User: What surface of the Penaeus galactoside 2-alpha-L-fucosyltransferase SEC1 does this nanobody cover?

Target: MTDTKRRLYTQAREILADVQQKWQSANNSTVLPVLVGFHVRRTDYASHASWAFGSKLPGTTYFTRALNYYRKKFSNKVAFVVASDDMAFVRRSLGMHSDVYFSSGKSAFEDMALLSSCNHSIVTMGSYGFWTGYLAGGEVVYPDVWTRRRYRFAREMYEITGIGNFTPIFPD

Starting nanobody: QVQLVESGGGLVQPGGRLRLSCAASGFTSDIKMMQWYRQSPGTERELVAAIILLDGRIDYGDSVKGRFTISRDNAKTTVYLEMNSLKPEDTATYYCSAMDLFNWYWGRGTQVTVSS

Co-folded model of the target and the binder:
Amino acid sequence: MTDTKRRLYTQAREILADVQQKWQSANNSTVLPVLVGFHVRRTDYASHASWAFGSKLPGTTYFTRALNYYRKKFSNKVAFVVASDDMAFVRRSLGMHSDVYFSSGKSAFEDMALLSSCNHSIVTMGSYGFWTGYLAGGEVVYPDVWTRRRYRFAREMYEITGIGNFTPIFPD
Amino acid sequence: QVQLVESGGGLVQPGGRLRLSCAASGFTSDIKMMQWYRQSPGTERELVAAIILLDGRIDYGDSVKGRFTISRDNAKTTVYLEMNSLKPEDTATYYCSAMDLFNWYWGRGTQVTVSS
């Protein structure tokens, strides 16, 4: 591991500890919340999602369902850490949630270290998000569009990789 | 620009064997995963095998487990698919695919035909 990579992961752990402390303060709690990384791929992927998967990018319905999945699973003792290639969009779309915290958005490599250091993951379509979930090593919630047959390849990829805890959520 | 070039396809008898190669070039970041997909006329594209170059993890589709083997060279720039005990149902265009951190790339495919 290079010194740069070690620094990124040390920084990521410090940021996540701060998120947990902020969550504890906001909830008047001594309980350590579960951390869920949340990656949203937006700007260059709308046409790819249509062509490759026969669907549009996941929107606020998916986001709400994915958040609620983990809130239920962990009895609301959960904090979400969001990164995106469109931070303005995610701040508008998710900023009303008190358990959501946003990355600075300074670099894709800093965001990878941050999201992959969480316990679990929410992703959208795309390789970057897939890697944030894979490297985190916990459960990965992803948009399940299986009922739209053109998405068979995406679902099969998640299932056949045998990585374990990939949880499909219908985005509409 | 990343290029993926498949080779090794052809006509083979049932029960036969074939070895596909996929040469990757032109990438500016490390390739993280390489995969083989296949598609028969009138069907959806099917994942056949995947290798995660990061940690060496390998997975296969149910229809090919025990018959096909994915592997890579030491430089991680070429990935192979060894196909044994070939069946007519394995007839398809086989596509190499690769993921780096940001993108998912595809080759143009190589034809495998299994007929008696």

Expert: It covers a largely helical, hydrophobic patch. CDR3 lies against target Phe109, Met112, Ser127 and Tyr128, CDR1 meets Phe130 and Trp131, and CDR2 reaches Tyr134, Ile160 and Thr161. Numbering is sequential along each chain, without an antibody scheme. All structures and binding outcomes here are predictions, with no measurements behind them.

User: Is changing binder aspartate 59 to threonine neutral for binding?

Expert: No, it is predicted to be beneficial, and it is kept. This CDR2 aspartate rests on target Ile160 and Thr161, whereas threonine only grazes Ile160, and binder Asp100 loses a backbone hydrogen bond to target Ser127. The contacts don't explain the gain, though removing a charge beside isoleucine may help.

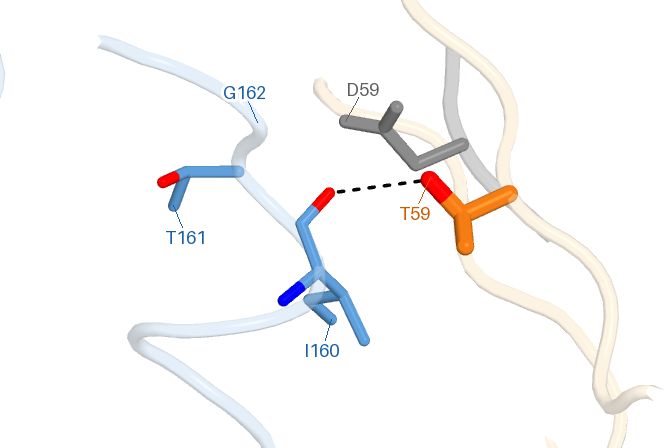
Aspartate 59 (gray) to threonine (orange), with target Ile160, Thr161 and Gly162 in blue. Here and below, any dashes link polar atoms that lie close in one sampled model; only those that persist from model to model count as bonds in the text.

User: Could alanine 50 to methionine, aspartate 55 to threonine, threonine 59 to aspartate and aspartate 100 to glutamate weaken the interaction?

Expert: Yes, the predicted weakening is large, so the variant is dropped. It has no reliable placement to show new contacts. Binder Asp55 normally hydrogen-bonds to target Tyr134, and position 59 reverts to a less favored residue; either change could contribute.

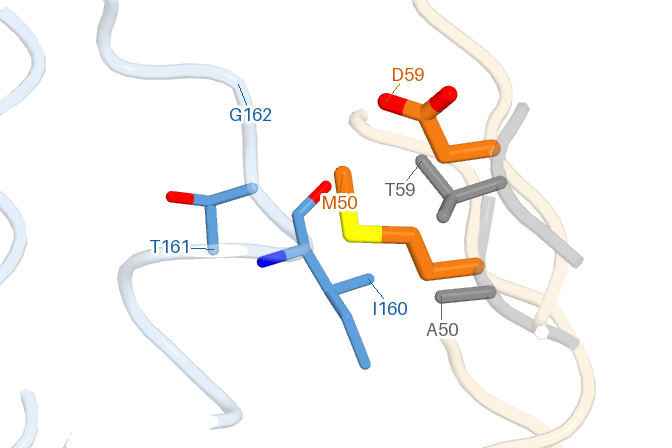
Threonine 59 to aspartate and alanine 50 to methionine, with target Ile160 and Thr161.

User: Is a variant with isoleucine 52 to valine, aspartate 55 to isoleucine, arginine 57 to lysine and aspartate 100 to lysine a downgrade from the best design so far?

Expert: Yes, a steep predicted downgrade, with an uncertain binding position. Binder Ile52 ordinarily sits against target Trp131 and Tyr134. Shortening it while removing Asp55's hydrogen-bonding group may loosen CDR2's hold on those rings.

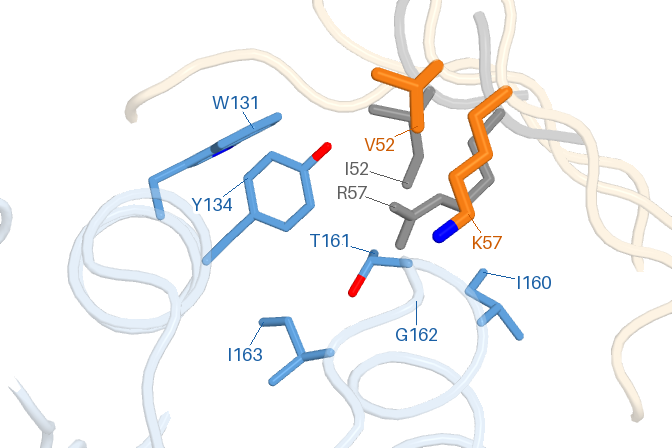
Arginine 57 to lysine and isoleucine 52 to valine, with target Trp131, Tyr134 and Ile163.

User: Is arginine 57 to lysine neutral by itself?

Expert: Yes, it is predicted to be neutral, and arginine stays. Light contacts with target Tyr134, Gly162 and Ile163 give way to packing against Thr161, while binder Leu54 leaves target Trp131. The charge is preserved, and the exchanges appear to balance.

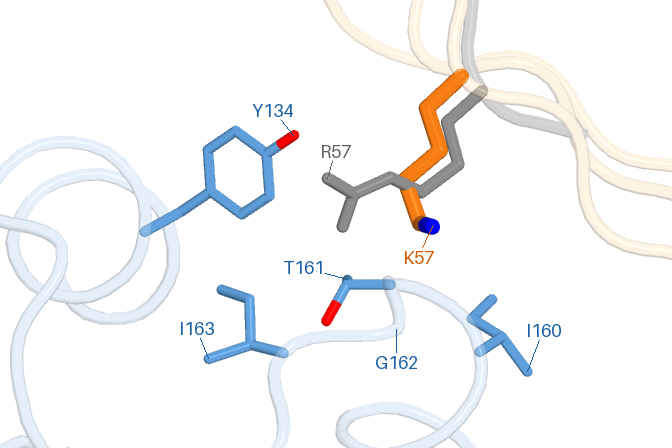
Arginine 57 to lysine, with target Tyr134, Thr161, Gly162 and Ile163.

User: Could leucine 54 to tyrosine, arginine 57 to isoleucine, phenylalanine 102 to asparagine and tryptophan 104 to phenylalanine weaken binding?

Expert: Yes, they are expected to weaken it greatly, and no dependable complex emerges. Beforehand, binder Phe102 lies against target Ala108 and Tyr128, and binder Trp104 against target Phe153 and Met157. Losing aromatic surface in CDR3 is one plausible cause.

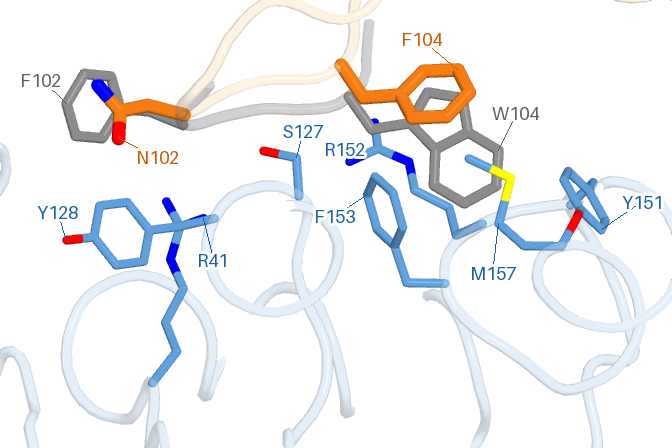
Phenylalanine 102 to asparagine and tryptophan 104 to phenylalanine, with target Tyr128, Phe153 and Met157.

User: Should leucine 54 to isoleucine, threonine 59 to phenylalanine, leucine 101 to isoleucine and asparagine 103 to glycine count as a downgrade?

Expert: No, a predicted upgrade, and this becomes the best design so far. Binder Phe59 covers target Ile160 and Thr161, a partly nonpolar spot that may suit a ring, and position 54 shifts from target Trp131 to Tyr134. Binder Ile101 retains the packing against target Phe109, Met112 and Tyr128, and Gly103 the backbone bond to target Ser127. Binder Asp30 also gains a salt bridge to target Lys5, although packing against target Phe130 is lost. No single change can take the credit.

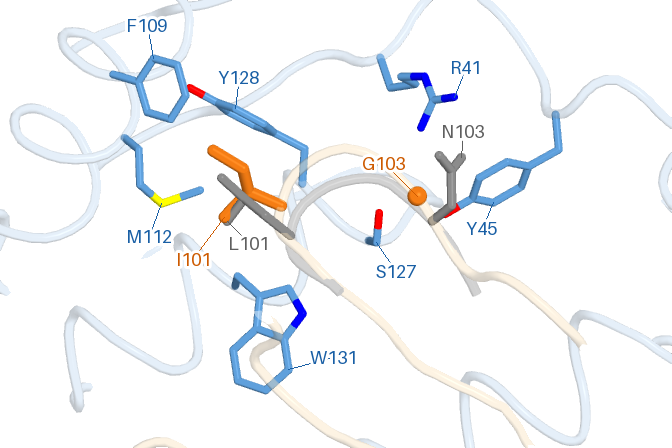
Leucine 101 to isoleucine and asparagine 103 to glycine, with target Phe109, Met112, Ser127 and Tyr128.

User: Are isoleucine 54 to valine, phenylalanine 59 to tyrosine and isoleucine 101 to valine neutral together?

Expert: No, they are predicted to be detrimental. Binder Val54 loses target Tyr134, Tyr59 loses target Thr161, and Val101 trades target Phe109 for Trp131. The salt bridge from binder Glu44 to target Arg152 also disappears. The valines may be too short to preserve the fit.

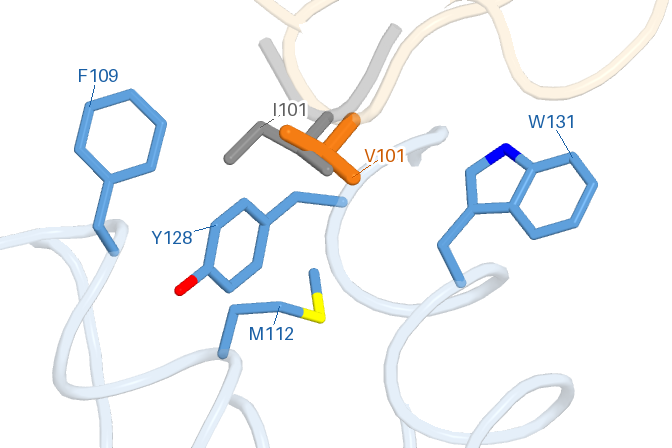
Isoleucine 101 to valine, with target Phe109, Met112, Tyr128 and Trp131.

User: Could lysine 32 to valine weaken the interaction?

Expert: Yes, severely, according to the prediction, which cannot settle where the nanobody sits. This CDR1 lysine leans on target Trp131, and its long chain is well suited to lying along a ring. In this sequence context, valine may leave that contact unreplaced.

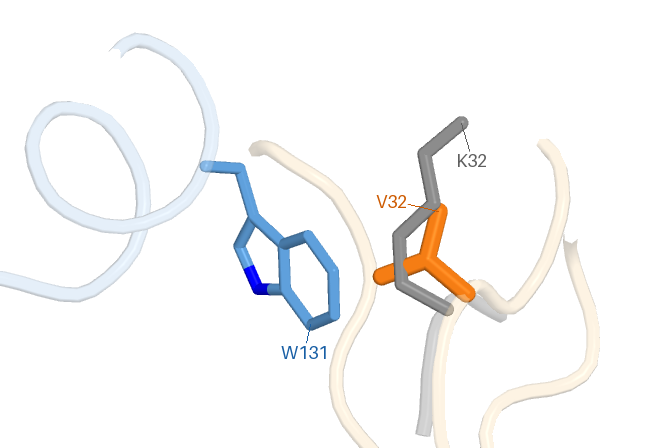
Lysine 32 to valine, with target Trp131.

User: Would aspartate 55 to asparagine, isoleucine 101 to glutamine and glycine 103 to glutamate be a downgrade?

Expert: Yes, a large computed downgrade. Binder Glu103 gains a salt bridge to target Arg41 and a hydrogen bond to target Tyr45. However, polar Gln101 gives up target Phe109, and binder positions 55 and 57 lose their hydrogen bonds to target Tyr134. The new polar contacts apparently cannot compensate.

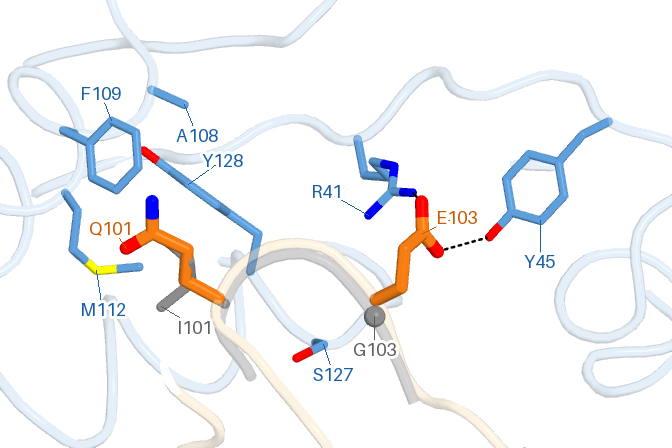
Isoleucine 101 to glutamine and glycine 103 to glutamate, with target Arg41, Tyr45 and Phe109.

User: Is threonine 28 to aspartate neutral as far as binding goes?

Expert: Yes, neutral as modelled, and it is not carried forward. Threonine has no consistent target contact and aspartate merely brushes target Phe109, suggesting a position at the interface's edge.

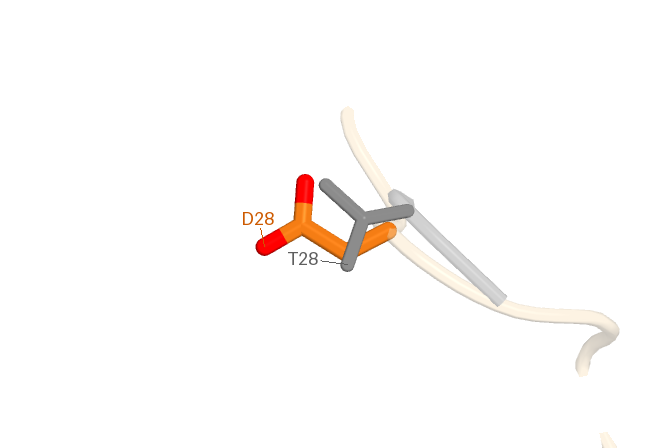
Threonine 28 to aspartate, with no target residue near enough to draw.

User: Could methionine 33 to leucine, aspartate 55 to tyrosine and aspartate 100 to tyrosine weaken binding?

Expert: Yes, predicted binding is much weaker. Binder Leu33 keeps target Met157 but loses Trp131, and binder Tyr55 rests against target Tyr134 without aspartate's hydrogen bond. CDR3 gains contacts, including a backbone bond from Tyr100 to target Trp131, but the other loops' losses seem to outweigh them.

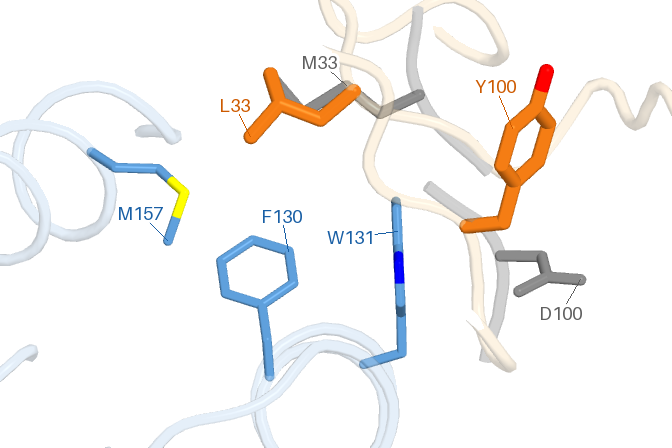
Methionine 33 to leucine and aspartate 100 to tyrosine, with target Phe130, Trp131 and Met157.

User: Should serine 29 to phenylalanine, arginine 57 to lysine, phenylalanine 59 to aspartate and isoleucine 101 to leucine be considered a downgrade?

Expert: Yes, a major one in the predictions. Binder positions 29 and 101 both lose target Phe109, and Leu101 also leaves target Met112. Binder Lys57 lacks arginine's hydrogen bonds to target Tyr134 and Thr161, while Asp59 hardly reaches target Ile160. Poorer hydrophobic coverage probably contributes.

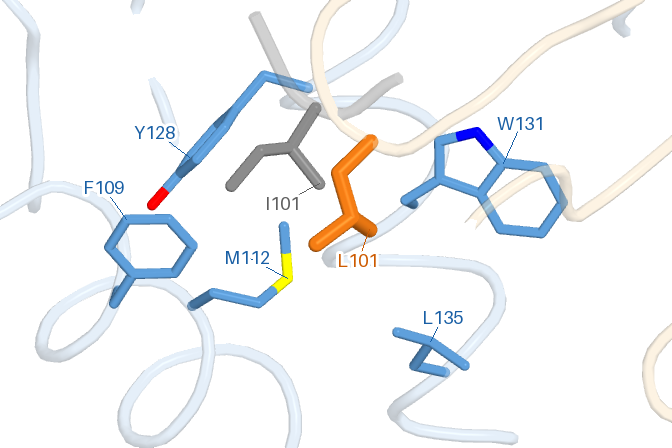
Isoleucine 101 to leucine, with target Phe109, Met112, Tyr128 and Trp131.

User: Is combining aspartate 30 to glutamate, isoleucine 52 to leucine and tryptophan 104 to tyrosine neutral?

Expert: No, it is predicted to be highly detrimental. Binder Glu30 loses the salt bridge to target Lys5, Leu52 keeps target Tyr134 but loses Trp131, and Tyr104 comes away from target Phe153. Each change preserves chemical class, so length and shape appear to matter.

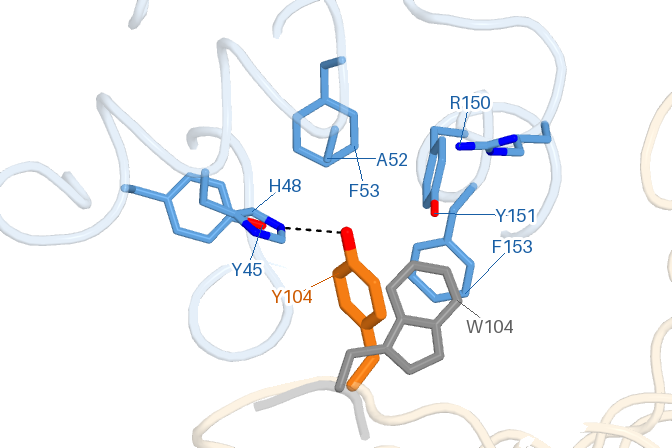
Tryptophan 104 to tyrosine, with target His48 and Phe153.

User: Could aspartate 55 to serine, methionine 99 to tyrosine and isoleucine 101 to valine weaken the interaction?

Expert: Yes, a sharp weakening is expected, with a pose too uncertain to interpret. Binder Met99 normally fits against target Ser127 and Trp131, where a rigid ring might be awkward. The shorter residues at 55 and 101 could also miss their partners.

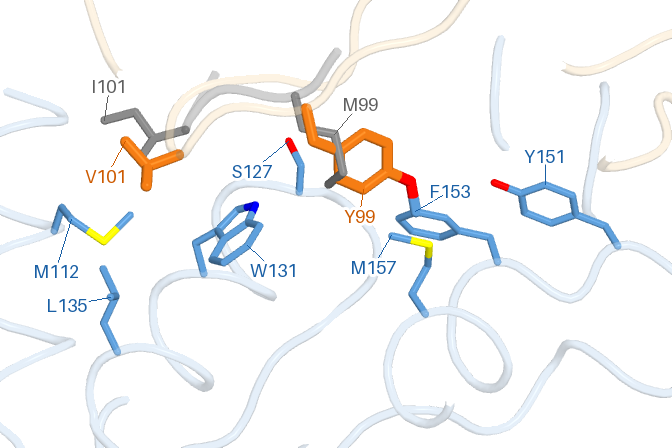
Isoleucine 101 to valine and methionine 99 to tyrosine, with target Met112, Ser127 and Trp131.

User: Is a variant with serine 29 to phenylalanine, lysine 32 to valine and arginine 57 to lysine a downgrade?

Expert: No, a predicted upgrade, and all three changes are kept. Binder Phe29 meets target Phe109 as serine does, but offers more nonpolar surface. Binder Val32 only skims target Trp131, and Lys57 gives up arginine's hydrogen bonds. Meanwhile, binder Ile31 settles onto target Trp131 and Leu135, and Met33 regains target Phe130. Ile31 may take over Lys32's role, which could explain why valine is tolerated here despite faring so poorly alone.

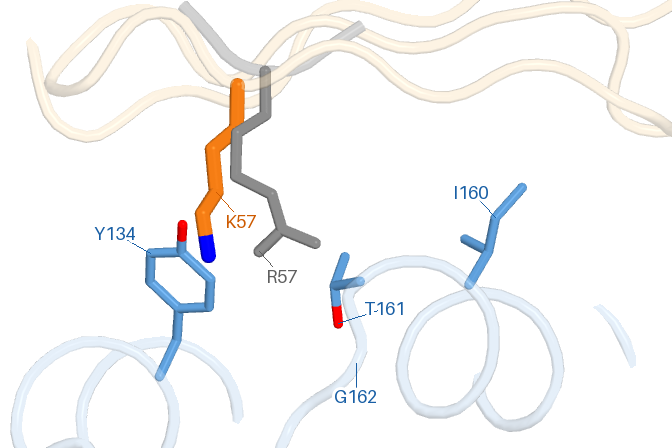
Arginine 57 to lysine, with target Tyr134, Ile160, Thr161 and Gly162.

User: Are isoleucine 31 to leucine, valine 32 to phenylalanine and isoleucine 101 to leucine neutral?

Expert: No, their computed effect is detrimental. Binder Phe32 gains packing against target Trp131, and Leu101 retains isoleucine's partners. But binder Leu31 loses target Trp131 and Leu135, and the salt bridge to target Lys5 breaks, which may cost more than the new ring supplies.

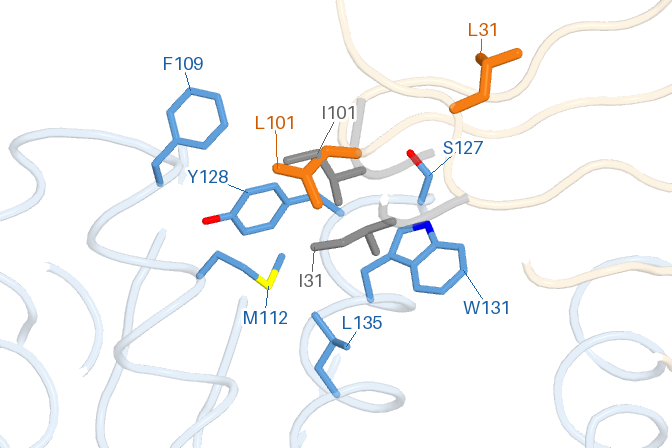
Isoleucine 101 to leucine and isoleucine 31 to leucine, with target Phe109, Trp131 and Leu135.

User: Which design is best overall?

Expert: The one carrying Phe29, Val32, Ile54, Lys57, Phe59, Ile101 and Gly103. It is predicted to bind far better than the start, with a confidently modelled interface.

Final nanobody: QVQLVESGGGLVQPGGRLRLSCAASGFTFDIVMMQWYRQSPGTERELVAAIILIDGKIFYGDSVKGRFTISRDNAKTTVYLEMNSLKPEDTATYYCSAMDIFGWYWGRGTQVTVSS

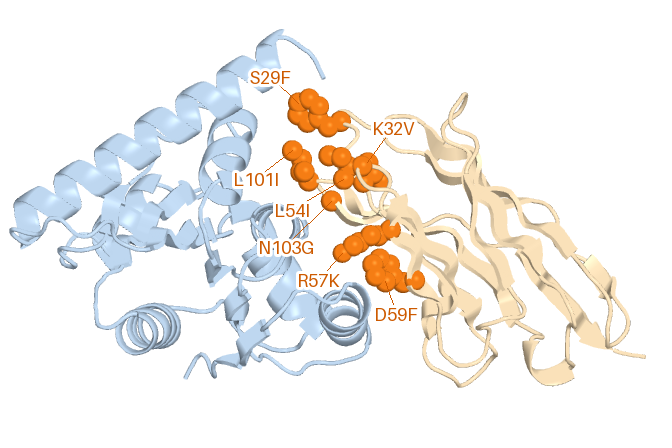
The final complex, with the target pale blue, the binder pale orange and side chains that differ from the start as orange spheres.

User: What does this target want from a binder?

Expert: The predictions favor closely fitted hydrophobic side chains: binder Ile101 against target Phe109, Met112 and Tyr128, with binder Phe29 also on Phe109; binder Ile31, Met33 and Ile52 around target Trp131; binder Phe59 over target Ile160; and binder Trp104 on target Phe153 and Met157. Around these, they favor binder Asp30 paired with target Lys5, binder Asp55 bonded to target Tyr134, and CDR3 backbone bonds to target Ser127 and Tyr128.

They argue against aspartate at binder position 59, shorter or polar residues at 101, replacing Asp55 or Trp104, and valine at 32 without compensating contacts. Most of those changes come in groups, so individual preferences remain inferences, and even a conservative substitution needs judging alongside its neighbors.